The target is an RNA-binding protein from Sporocytophaga.

Target sequence: MYKKPEKIKTPTSRNSDVASLKDCIDDLINVYKLRGRLSEAEITGNWEKIMGKTISSRTEEIYFKDKKLFIKINSAPLKNELSFSKNKIIEKINEAVKSDVVSEIIFL

Starting antibody Fv, numbered sequentially along each chain: VH: EVQLQQSGTVLARPGASVKMSCEASGYTFTKFDIHWLKKRPGQGLEWIGTIIPFILVSSYNQRFKGKAKLTAVTSTSTAYMELSSLTNEDSAVYYCTRDLDTYENVDAFEYWGQGTTLTVSS VL: DIQMTQTTSSLSASLGDRVTISCRASQDISNYLTWYQQKPDGTVKLLIYYTSNLQSGVPSRFSGSGSGTDYSLTISNLEQEDVANYFCQQGKDLPFTFGGGTKLEIK

The predicted pose of the binder on its target:
């Protein structure tokens, strides 16, 4: 709740200088980076659960590059239909993983 | 026991809109797609589209884009189909169906609702 | 769209007979073919998926076969409860499409 995190969480006696603050900042950056990668893996590893059987059955390839989700759909009608709904799909996927992971979808 | 319970018979006038429902029970609603099908006498079934409840995204047969709108409410485990600008060609029995539960990469319809009859008359 | 054709619209047979219902696709559907049974009361049951996989709870007298564009449903030892409309569905490409059905009656 509130507040302010206090210093008791330090596990060593080297706490409380500029180097220690830098270490905390680096740890935070690593946690955010790891969380992003886990969310990406959650999306690709659960593609059928997220998008359903109809879409997943027609997905040949799916991968991330620079927060862009690349999807190869082997059905031209389906690819065209999904292309008109990109923003809605991005919103729902990010909502499902509770993270702003996907910035754009590229249909191959 | 999995059941898909559809709403009752609808009588409508040309130009109106109708919204019919498909209430699912006996399984986790967000784990399977719901498909909507149209059956007119003397014709085979037509696939209208699919609603994916987990992300609430719909995929449509091109022939029904603009005619049908598929939605769902996950808290009540209910899928809906709205048909707009009704004509006599929309008079049919409409079914909702659920995907087959299999790890195979197949698209088949394991459970079917009882059907909703829509009659459009002037 | 992939057209699904069942050229026999009705079929009459005797109890205990072996009957075969055919379904043809306008192009290769790679065994993504499903058979359904619709009883006179309107209820629909999935019988066979992926050409030959028997759905749970379906009697073993039902079997499916085929490949490419030509597929068949076979019912052995026909029983009174088998009076129904049988139709096929392809699941290879969207839109999903259905055969017109074959109505099976007992003499």
């Amino acid at each position: 709740m509130y507040k302010k995190p206090e210093k008791i969480k330090t596990p060593t006696s080297r706490n409380s200088d500029v180097a220690s603050l830098k270490d905390c900042i680096d740890d935070l950056i690593n946690v955010y980076k790891l969380r992003g990668r886990l969310s990406e893996a959650e999306i690709t590893g659960n593609w059928e659960k997220i998008m359903g059987k109809t879409i997943s059955s027609r997905t040949e390839e799916i991968y991330f590059k620079d927060k862009k989700l690349f999807i190869k759909i082997n059905s031209a009608p389906l690819k065209n239909e999904l292309s008109f709904s990109k923003n809605k799909i991005i919103e729902k996927i990010n909502e499902a993983v509770k993270s702003d992971v996907v910035s754009e979808i590229i249909f191959l | 026991e999995v059941q898909l319970q559809q709403s009752g018979t609808v009588l409508a006038r040309p130009g109106a809109s109708v919204k019919m429902s498909c209430e699912a029970s006996g399984y986790t609603f967000t784990k399977f797609d719901i498909h909507w099908l149209k059956k007119r006498p003397g014709q085979g079934l037509e696939w209208i589209g699919t609603i994916i409840p987990f992300i609430l995204v719909s995929s449509y047969n091109q022939r029904f884009k603009g005619k049908a709108k598929l939605t769902a409410v996950t808290s009540t485990s209910t899928a809906y189909m709205e048909l707009s600008s009704l004509t006599n060609e929309d008079s049919a029995v409409y079914y909702c169906t659920r995907d087959l539960d299999t790890y195979e990469n197949v698209d088949a319809f394991e459970y079917w609702g009882q059907g909703t009859t829509l009659t459009v008359s002037s | 769209d992939i057209q699904m054709t069942q050229t026999t619209s009705s079929l009459s047979a005797s109890l205990g007979d072996r009957v075969t219902i055919s379904c043809r696709a306008s192009q290769d559907i790679s065994n993504y073919l499903t058979w359904y049974q619709q009883k006179p009361d309107g209820t629909v049951k999935l019988l066979i998926y992926y050409t030959s996989n028997l759905q749970s709870g379906v009697p073993s007298r039902f079997s499916g076969s085929g490949s490419g564009t030509d597929y068949s449903l076979t019912i052995s030892n026909l029983e009174q409860e088998d009076v129904a409309n049988y139709f096929c569905q392809q699941g290879k490409d969207l839109p999903f499409t259905f055969g017109g059905g074959t109505k099976l009656e007992i003499k």

All structures and binding effects described here come from computation, not measurement.

Heavy Ile55, in CDR-H2, packs against target Ile50, Met51 and Lys92, while heavy Tyr103, in CDR-H3, has no steady contact. Should heavy Ile55→Leu with Tyr103→Phe be considered a gain-of-binding mutant? No, it is predicted to lose binding against the starting design, our reference. Leu55 keeps target Met51 and Lys92 but loses Ile50, and Phe103 stays unengaged. Leucine's different branching may fit less well, though this pair cannot separate the substitutions.

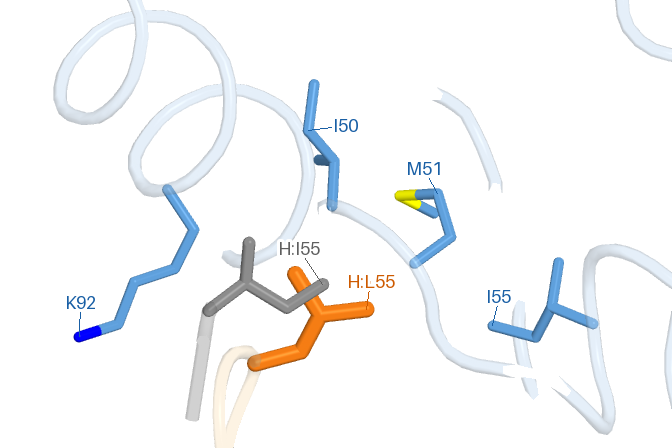
Heavy Ile55→Leu near target Ile50, Met51 and Lys92, with the old side chain gray, the new one orange and target residues blue. The close-ups each come from a single predicted structure, whose polar contacts are dashed; some don't hold up in repeat predictions, and the text doesn't count them.

In CDR-H2, heavy Phe54 rests on target Lys49, Ile50 and Ala96, and the backbone of heavy Leu56 hydrogen-bonds to target Lys88. With heavy Phe54→Asn and Leu56→Arg, does the antibody hold on as well as before? Yes, about as well in the prediction, and the reference stays. Asn54 trades packing for hydrogen bonds to the backbone of target Lys49 and Ile50. Arg56 keeps its backbone bond but brings positive charge near target Lys92. Gains and costs may cancel.

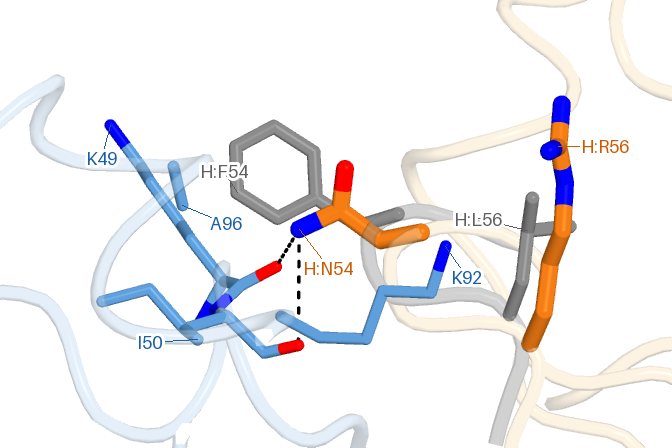
Heavy Phe54→Asn and Leu56→Arg with target Lys49, Ile50, Lys92 and Ala96.

Light Phe96, in CDR-L3, lies against target Thr54 and Arg58, and heavy Ile55 against target Ile50, Met51 and Lys92. Is heavy Ile55→Arg with light Phe96→Tyr a good or bad idea for binding? A bad one: predicted binding drops sharply, and no reliable pose emerges. A charge in a greasy patch beside a lysine could be costly, as could the added hydroxyl, but neither is isolated.

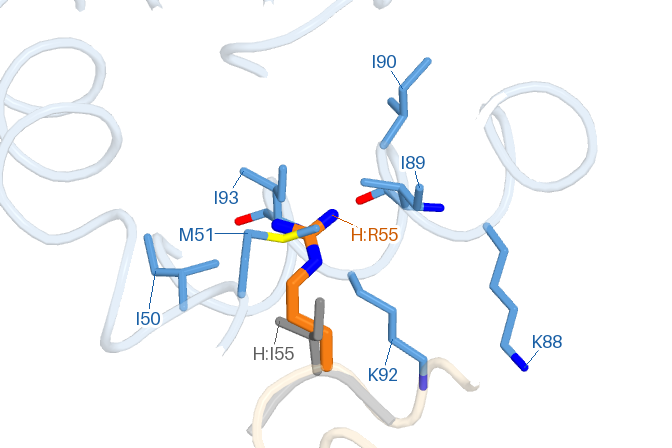
Heavy Ile55→Arg laid onto the earlier design's pose, near target Ile50, Met51, Ile89 and Lys92.

Heavy Leu56 bonds to target Lys88 through its backbone. Should we expect heavy Leu56→Gly to leave binding intact or change it? The prediction is a change for the worse. Gly56 only grazes target Lys88, and heavy Asn105 loses its hydrogen bond to target Ser57. Since arginine kept the backbone bond, glycine's flexibility is the likely problem.

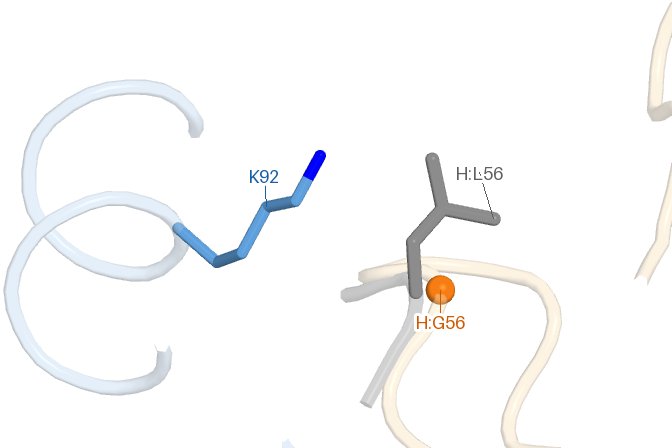
Heavy Leu56→Gly beside target Lys92.

Light Leu94, in CDR-L3, nestles against target Thr54, Arg58 and Leu78. Would dropping light Leu94→Trp from the panel mean missing a better binder? No, predicted binding declines steeply. Trp94 touches target Thr54, Pro77 and Leu78, and its large ring system probably crowds the site.

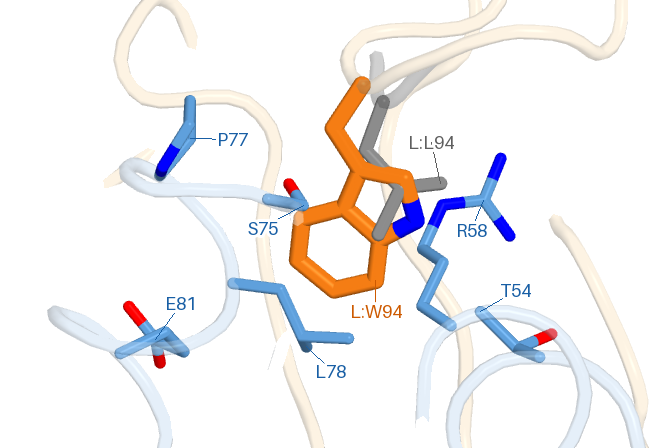
Light Leu94→Trp among target Thr54, Arg58, Pro77 and Leu78.

Light Leu94 and Phe96 both pack against target Thr54 and Arg58. True or false: with light Leu94→Phe and Phe96→Trp, the antibody no longer binds as well as the reference? True, it is predicted to bind far less well, with no trustworthy pose. Enlarging both neighbors may overfill the space, though their separate effects are unknown.

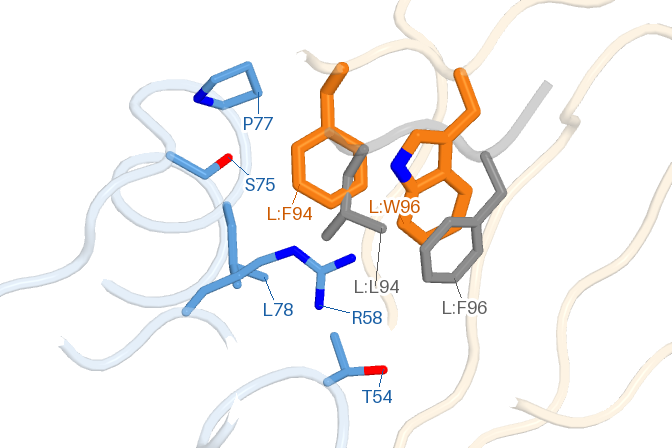
Light Leu94→Phe and Phe96→Trp with target Thr54, Arg58, Pro77 and Leu78.

Heavy Ile55 still contacts target Ile50, Met51 and Lys92 in the reference. Does heavy Ile55→Leu alone count as a gain-of-binding mutant? No, it loses predicted binding. Target Ile50 again slips out of contact. This substitution could account for the first mutant's decline, and it suggests that shape matters here as well as hydrophobicity.

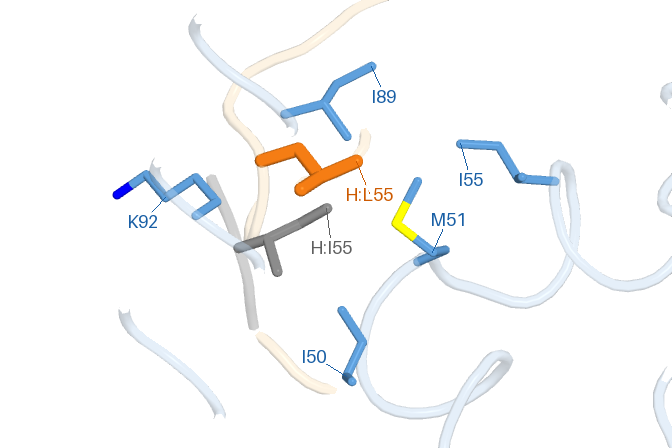
Heavy Ile55→Leu with target Ile50, Met51, Ile89 and Lys92.

Light Leu94 touches target Thr54, Arg58 and Leu78. Does the light Leu94→Ile mutant hold on as well as before? Yes, and even better in the prediction, so it becomes the reference. Ile94 packs on target Pro77 and Leu78. Light Asp93 gains a salt bridge to target Arg58 and a hydrogen bond to Ser75. Heavy Asp107 replaces heavy Asp33 in bonding to target Thr54, while heavy Ile52 loses target Ile55. A compact, beta-branched residue may seat the loop better than leucine or the aromatics.

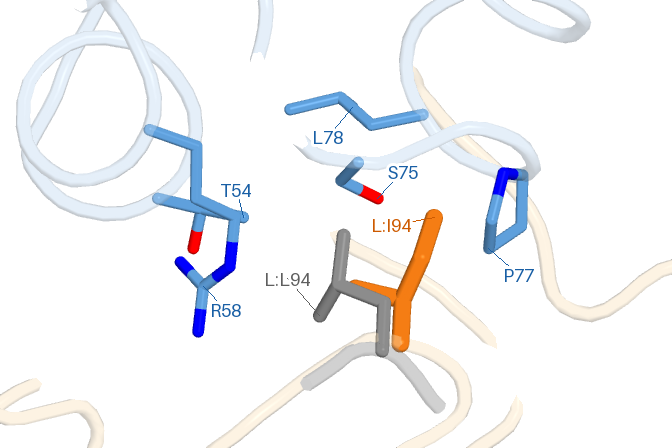
Light Leu94→Ile with target Thr54, Arg58, Ser75, Pro77 and Leu78.

Heavy Asp99, in CDR-H3, only brushes target Lys53. Is heavy Asp99→Phe a good or bad idea? Bad, as predicted binding drops. Phe99 merely skims target Lys53 and Thr54. Heavy Asp101 gains a salt bridge to that lysine, but heavy Asp33 and Glu104 lose their hydrogen bonds to it, and heavy Asp107 loses its bond to target Thr54. The ring seems to disturb a polar network while adding little packing.

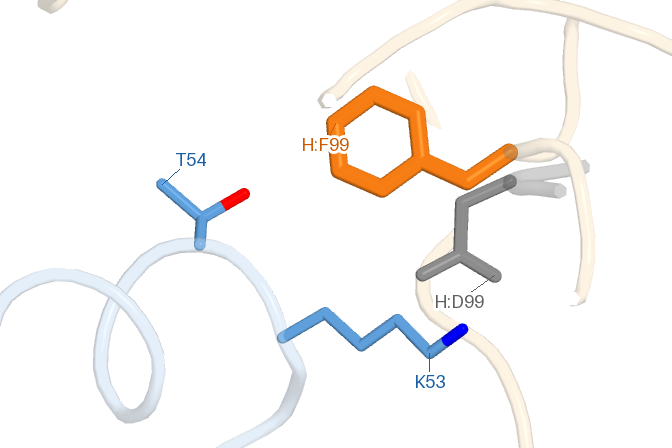
Heavy Asp99→Phe near target Lys53 and Thr54.

In CDR-L3, the backbone of light Gly91 bonds to target Arg58, and light Phe96 covers target Thr54 and Arg58. Should light Gly91→Lys with Phe96→Thr leave binding intact or change it? Predicted binding changes greatly for the worse. Lys91 keeps the backbone bond, but Thr96 makes no steady contact, and light Asp93 loses its salt bridge. Removing the ring and adding positive charge near target Arg58 could each contribute.

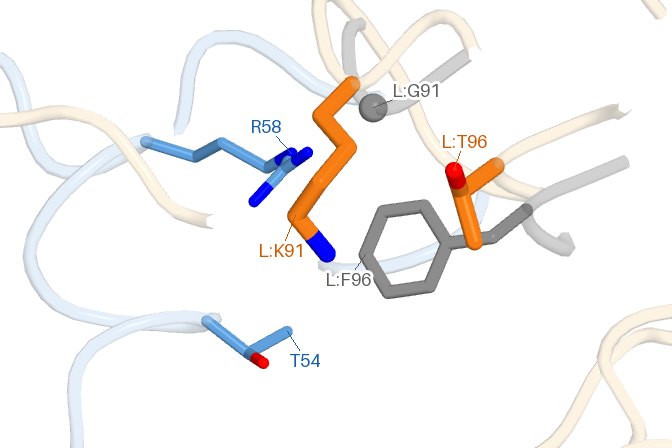
Light Gly91→Lys and Phe96→Thr with target Thr54 and Arg58.

Heavy Asn105, in CDR-H3, packs on target Ser57, and light Ile94 on target Pro77 and Leu78. Would skipping heavy Asn105→Gln with light Ile94→Glu mean missing a better binder? No, predicted binding falls heavily, and the complex has no dependable pose. A carboxylate probably suits those nonpolar target residues poorly, although the longer glutamine may share responsibility.

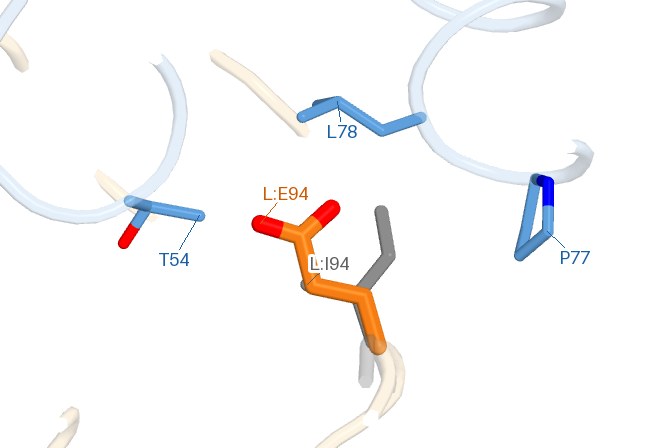
Light Ile94→Glu laid onto the earlier design's pose, near target Thr54, Pro77 and Leu78.

Heavy Ile52, in CDR-H2, leans on target Met51. True or false: heavy Ile52→Pro no longer binds as well as the reference? False, it is predicted to bind better and becomes the new reference. Pro52 retains target Met51 as the pose shifts. Heavy Ile55 gains a backbone-to-backbone hydrogen bond with target Ile50, heavy Phe32 meets target Lys53, and heavy Asp33 bonds to the backbone of target Thr54. Heavy Phe54 loses target Lys49, and heavy Thr102 and Glu104 lose their bonds to target Lys53. Proline may stiffen the loop in a favorable shape.

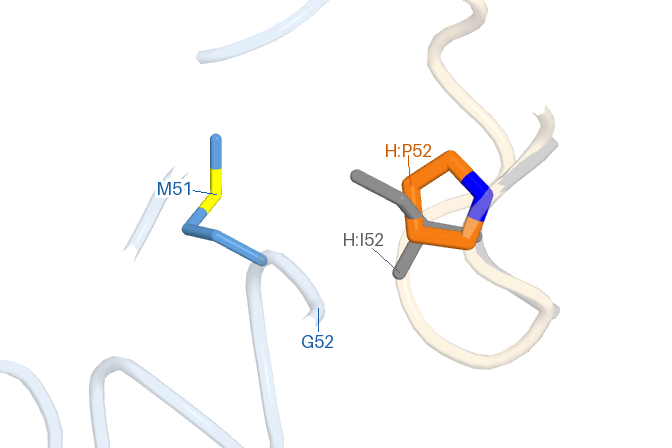
Heavy Ile52→Pro by target Met51 and Gly52, with the old binder laid onto the new pose.

Heavy Asp99 now packs against target Lys53. Should heavy Asp99→Asn be considered a gain-of-binding mutant? No, the predicted effect is neutral, and the reference stays. Asn99 only grazes the lysine, which heavy Asp33 now packs against. Taken with the phenylalanine result, this suggests that being small and polar matters more here than charge.

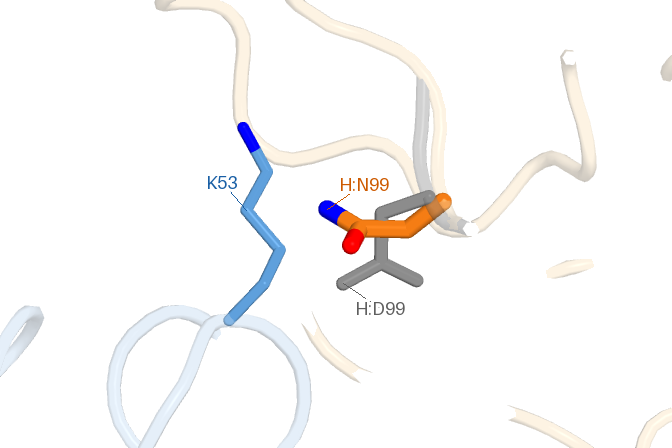
Heavy Asp99→Asn near target Lys53, with the old binder laid onto the new pose.

Light Tyr50, in CDR-L2, touches target Pro5. Does light Tyr50→His hold on as well as before? Yes, about as well by prediction, leaving the reference unchanged. His50 has no steady partner, so this contact near the target's N-terminus probably contributes little.

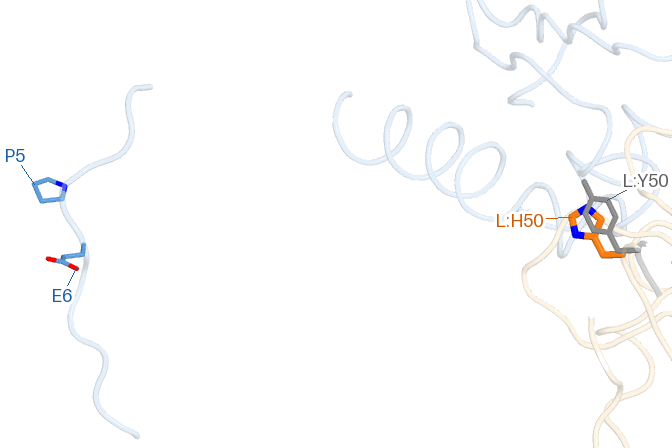
Light Tyr50→His near target Pro5 and Glu6.

Heavy Phe32, in CDR-H1, rests against target Lys53. Is heavy Phe32→Leu a good or bad idea? Neither, really: predicted binding holds steady, and the reference is kept. Leu32 makes no lasting contact, and the pose shifts. Heavy Thr102 and Glu104 regain backbone bonds to target Lys53, while heavy Asp99 and Asn105 lose contacts there. The lysine seems able to exchange partners at little cost.

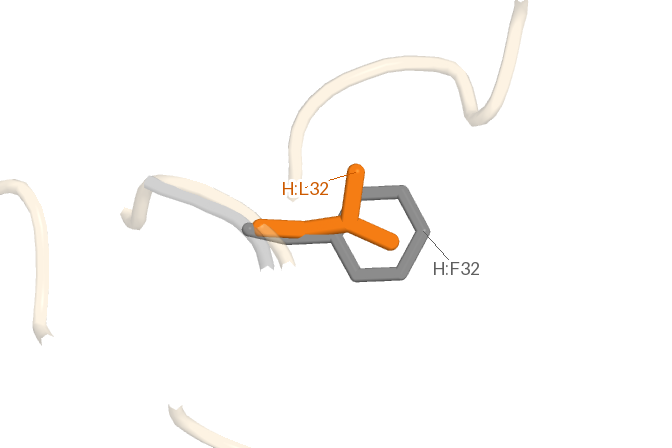
Heavy Phe32→Leu, with the old binder laid onto the new pose and no target residue close enough to draw.

Heavy Ser59, in CDR-H2, barely reaches target Ile55, Leu78, Glu81 and Leu82, and heavy Asp101, in CDR-H3, has no steady contact. Should we expect heavy Ser59→Tyr with Asp101→Glu to leave binding intact or change it? The predicted change is for the better, making this the reference. Tyr59 packs on target Thr54, Ile55, Leu78 and Glu81 and hydrogen-bonds to Thr54, while Glu101 just brushes target Lys53. The pose shifts, with heavy Thr102 regaining target Lys53 as heavy Phe32 and Asp33 lose contacts. Tyrosine plausibly fills space that serine left empty, but neither substitution is tested alone.

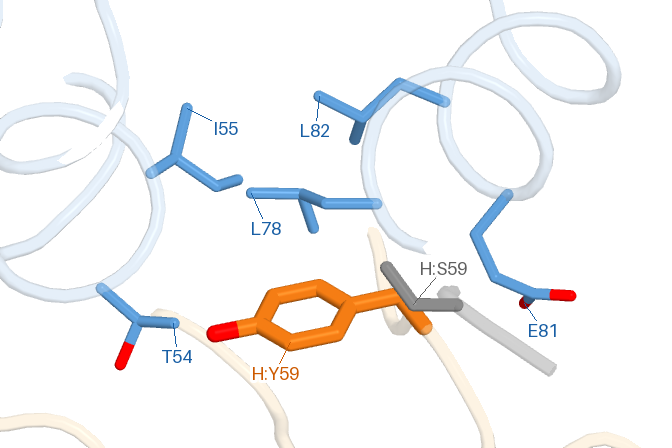
Heavy Ser59→Tyr among target Thr54, Ile55, Leu78, Glu81 and Leu82.

The best design carries light Leu94→Ile and heavy Ile52→Pro, Ser59→Tyr and Asp101→Glu. It is predicted to bind far better than the start, with a confidently modelled interface.

Final sequence: VH: EVQLQQSGTVLARPGASVKMSCEASGYTFTKFDIHWLKKRPGQGLEWIGTIPPFILVSYYNQRFKGKAKLTAVTSTSTAYMELSSLTNEDSAVYYCTRDLETYENVDAFEYWGQGTTLTVSS VL: DIQMTQTTSSLSASLGDRVTISCRASQDISNYLTWYQQKPDGTVKLLIYYTSNLQSGVPSRFSGSGSGTDYSLTISNLEQEDVANYFCQQGKDIPFTFGGGTKLEIK

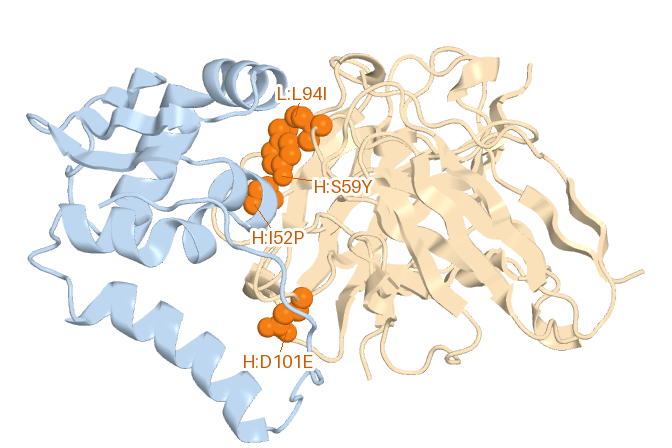
The final complex, with the target pale blue, the binder pale orange and side chains that differ from the start as orange spheres.

Against this largely helical surface, the predictions favor closely fitted hydrophobic side chains supported by polar contacts. In CDR-H2, that means heavy Pro52 against target Met51 and heavy Ile55 against target Ile50, Met51 and Lys92. Heavy Tyr59, favored together with Glu101, spans target Thr54, Ile55, Leu78 and Glu81. In CDR-L3, they favor compact light Ile94 on target Pro77 and Leu78, with light Phe96 retained over target Thr54.

Target Arg58 takes salt bridges from light Asp93 and heavy Asp107, plus backbone bonds from light Gly91 and Lys92. Target Lys53 accepts varied partners, and heavy 32 and light 50 tolerate the substitutions tried. The predictions argue against tryptophan at light 94, leucine at heavy 55, glycine at heavy 56 and phenylalanine at heavy 99. More tentatively, since the evidence comes from paired substitutions, they discourage charge at heavy 55 or light 91 and 94, and replacing light Phe96.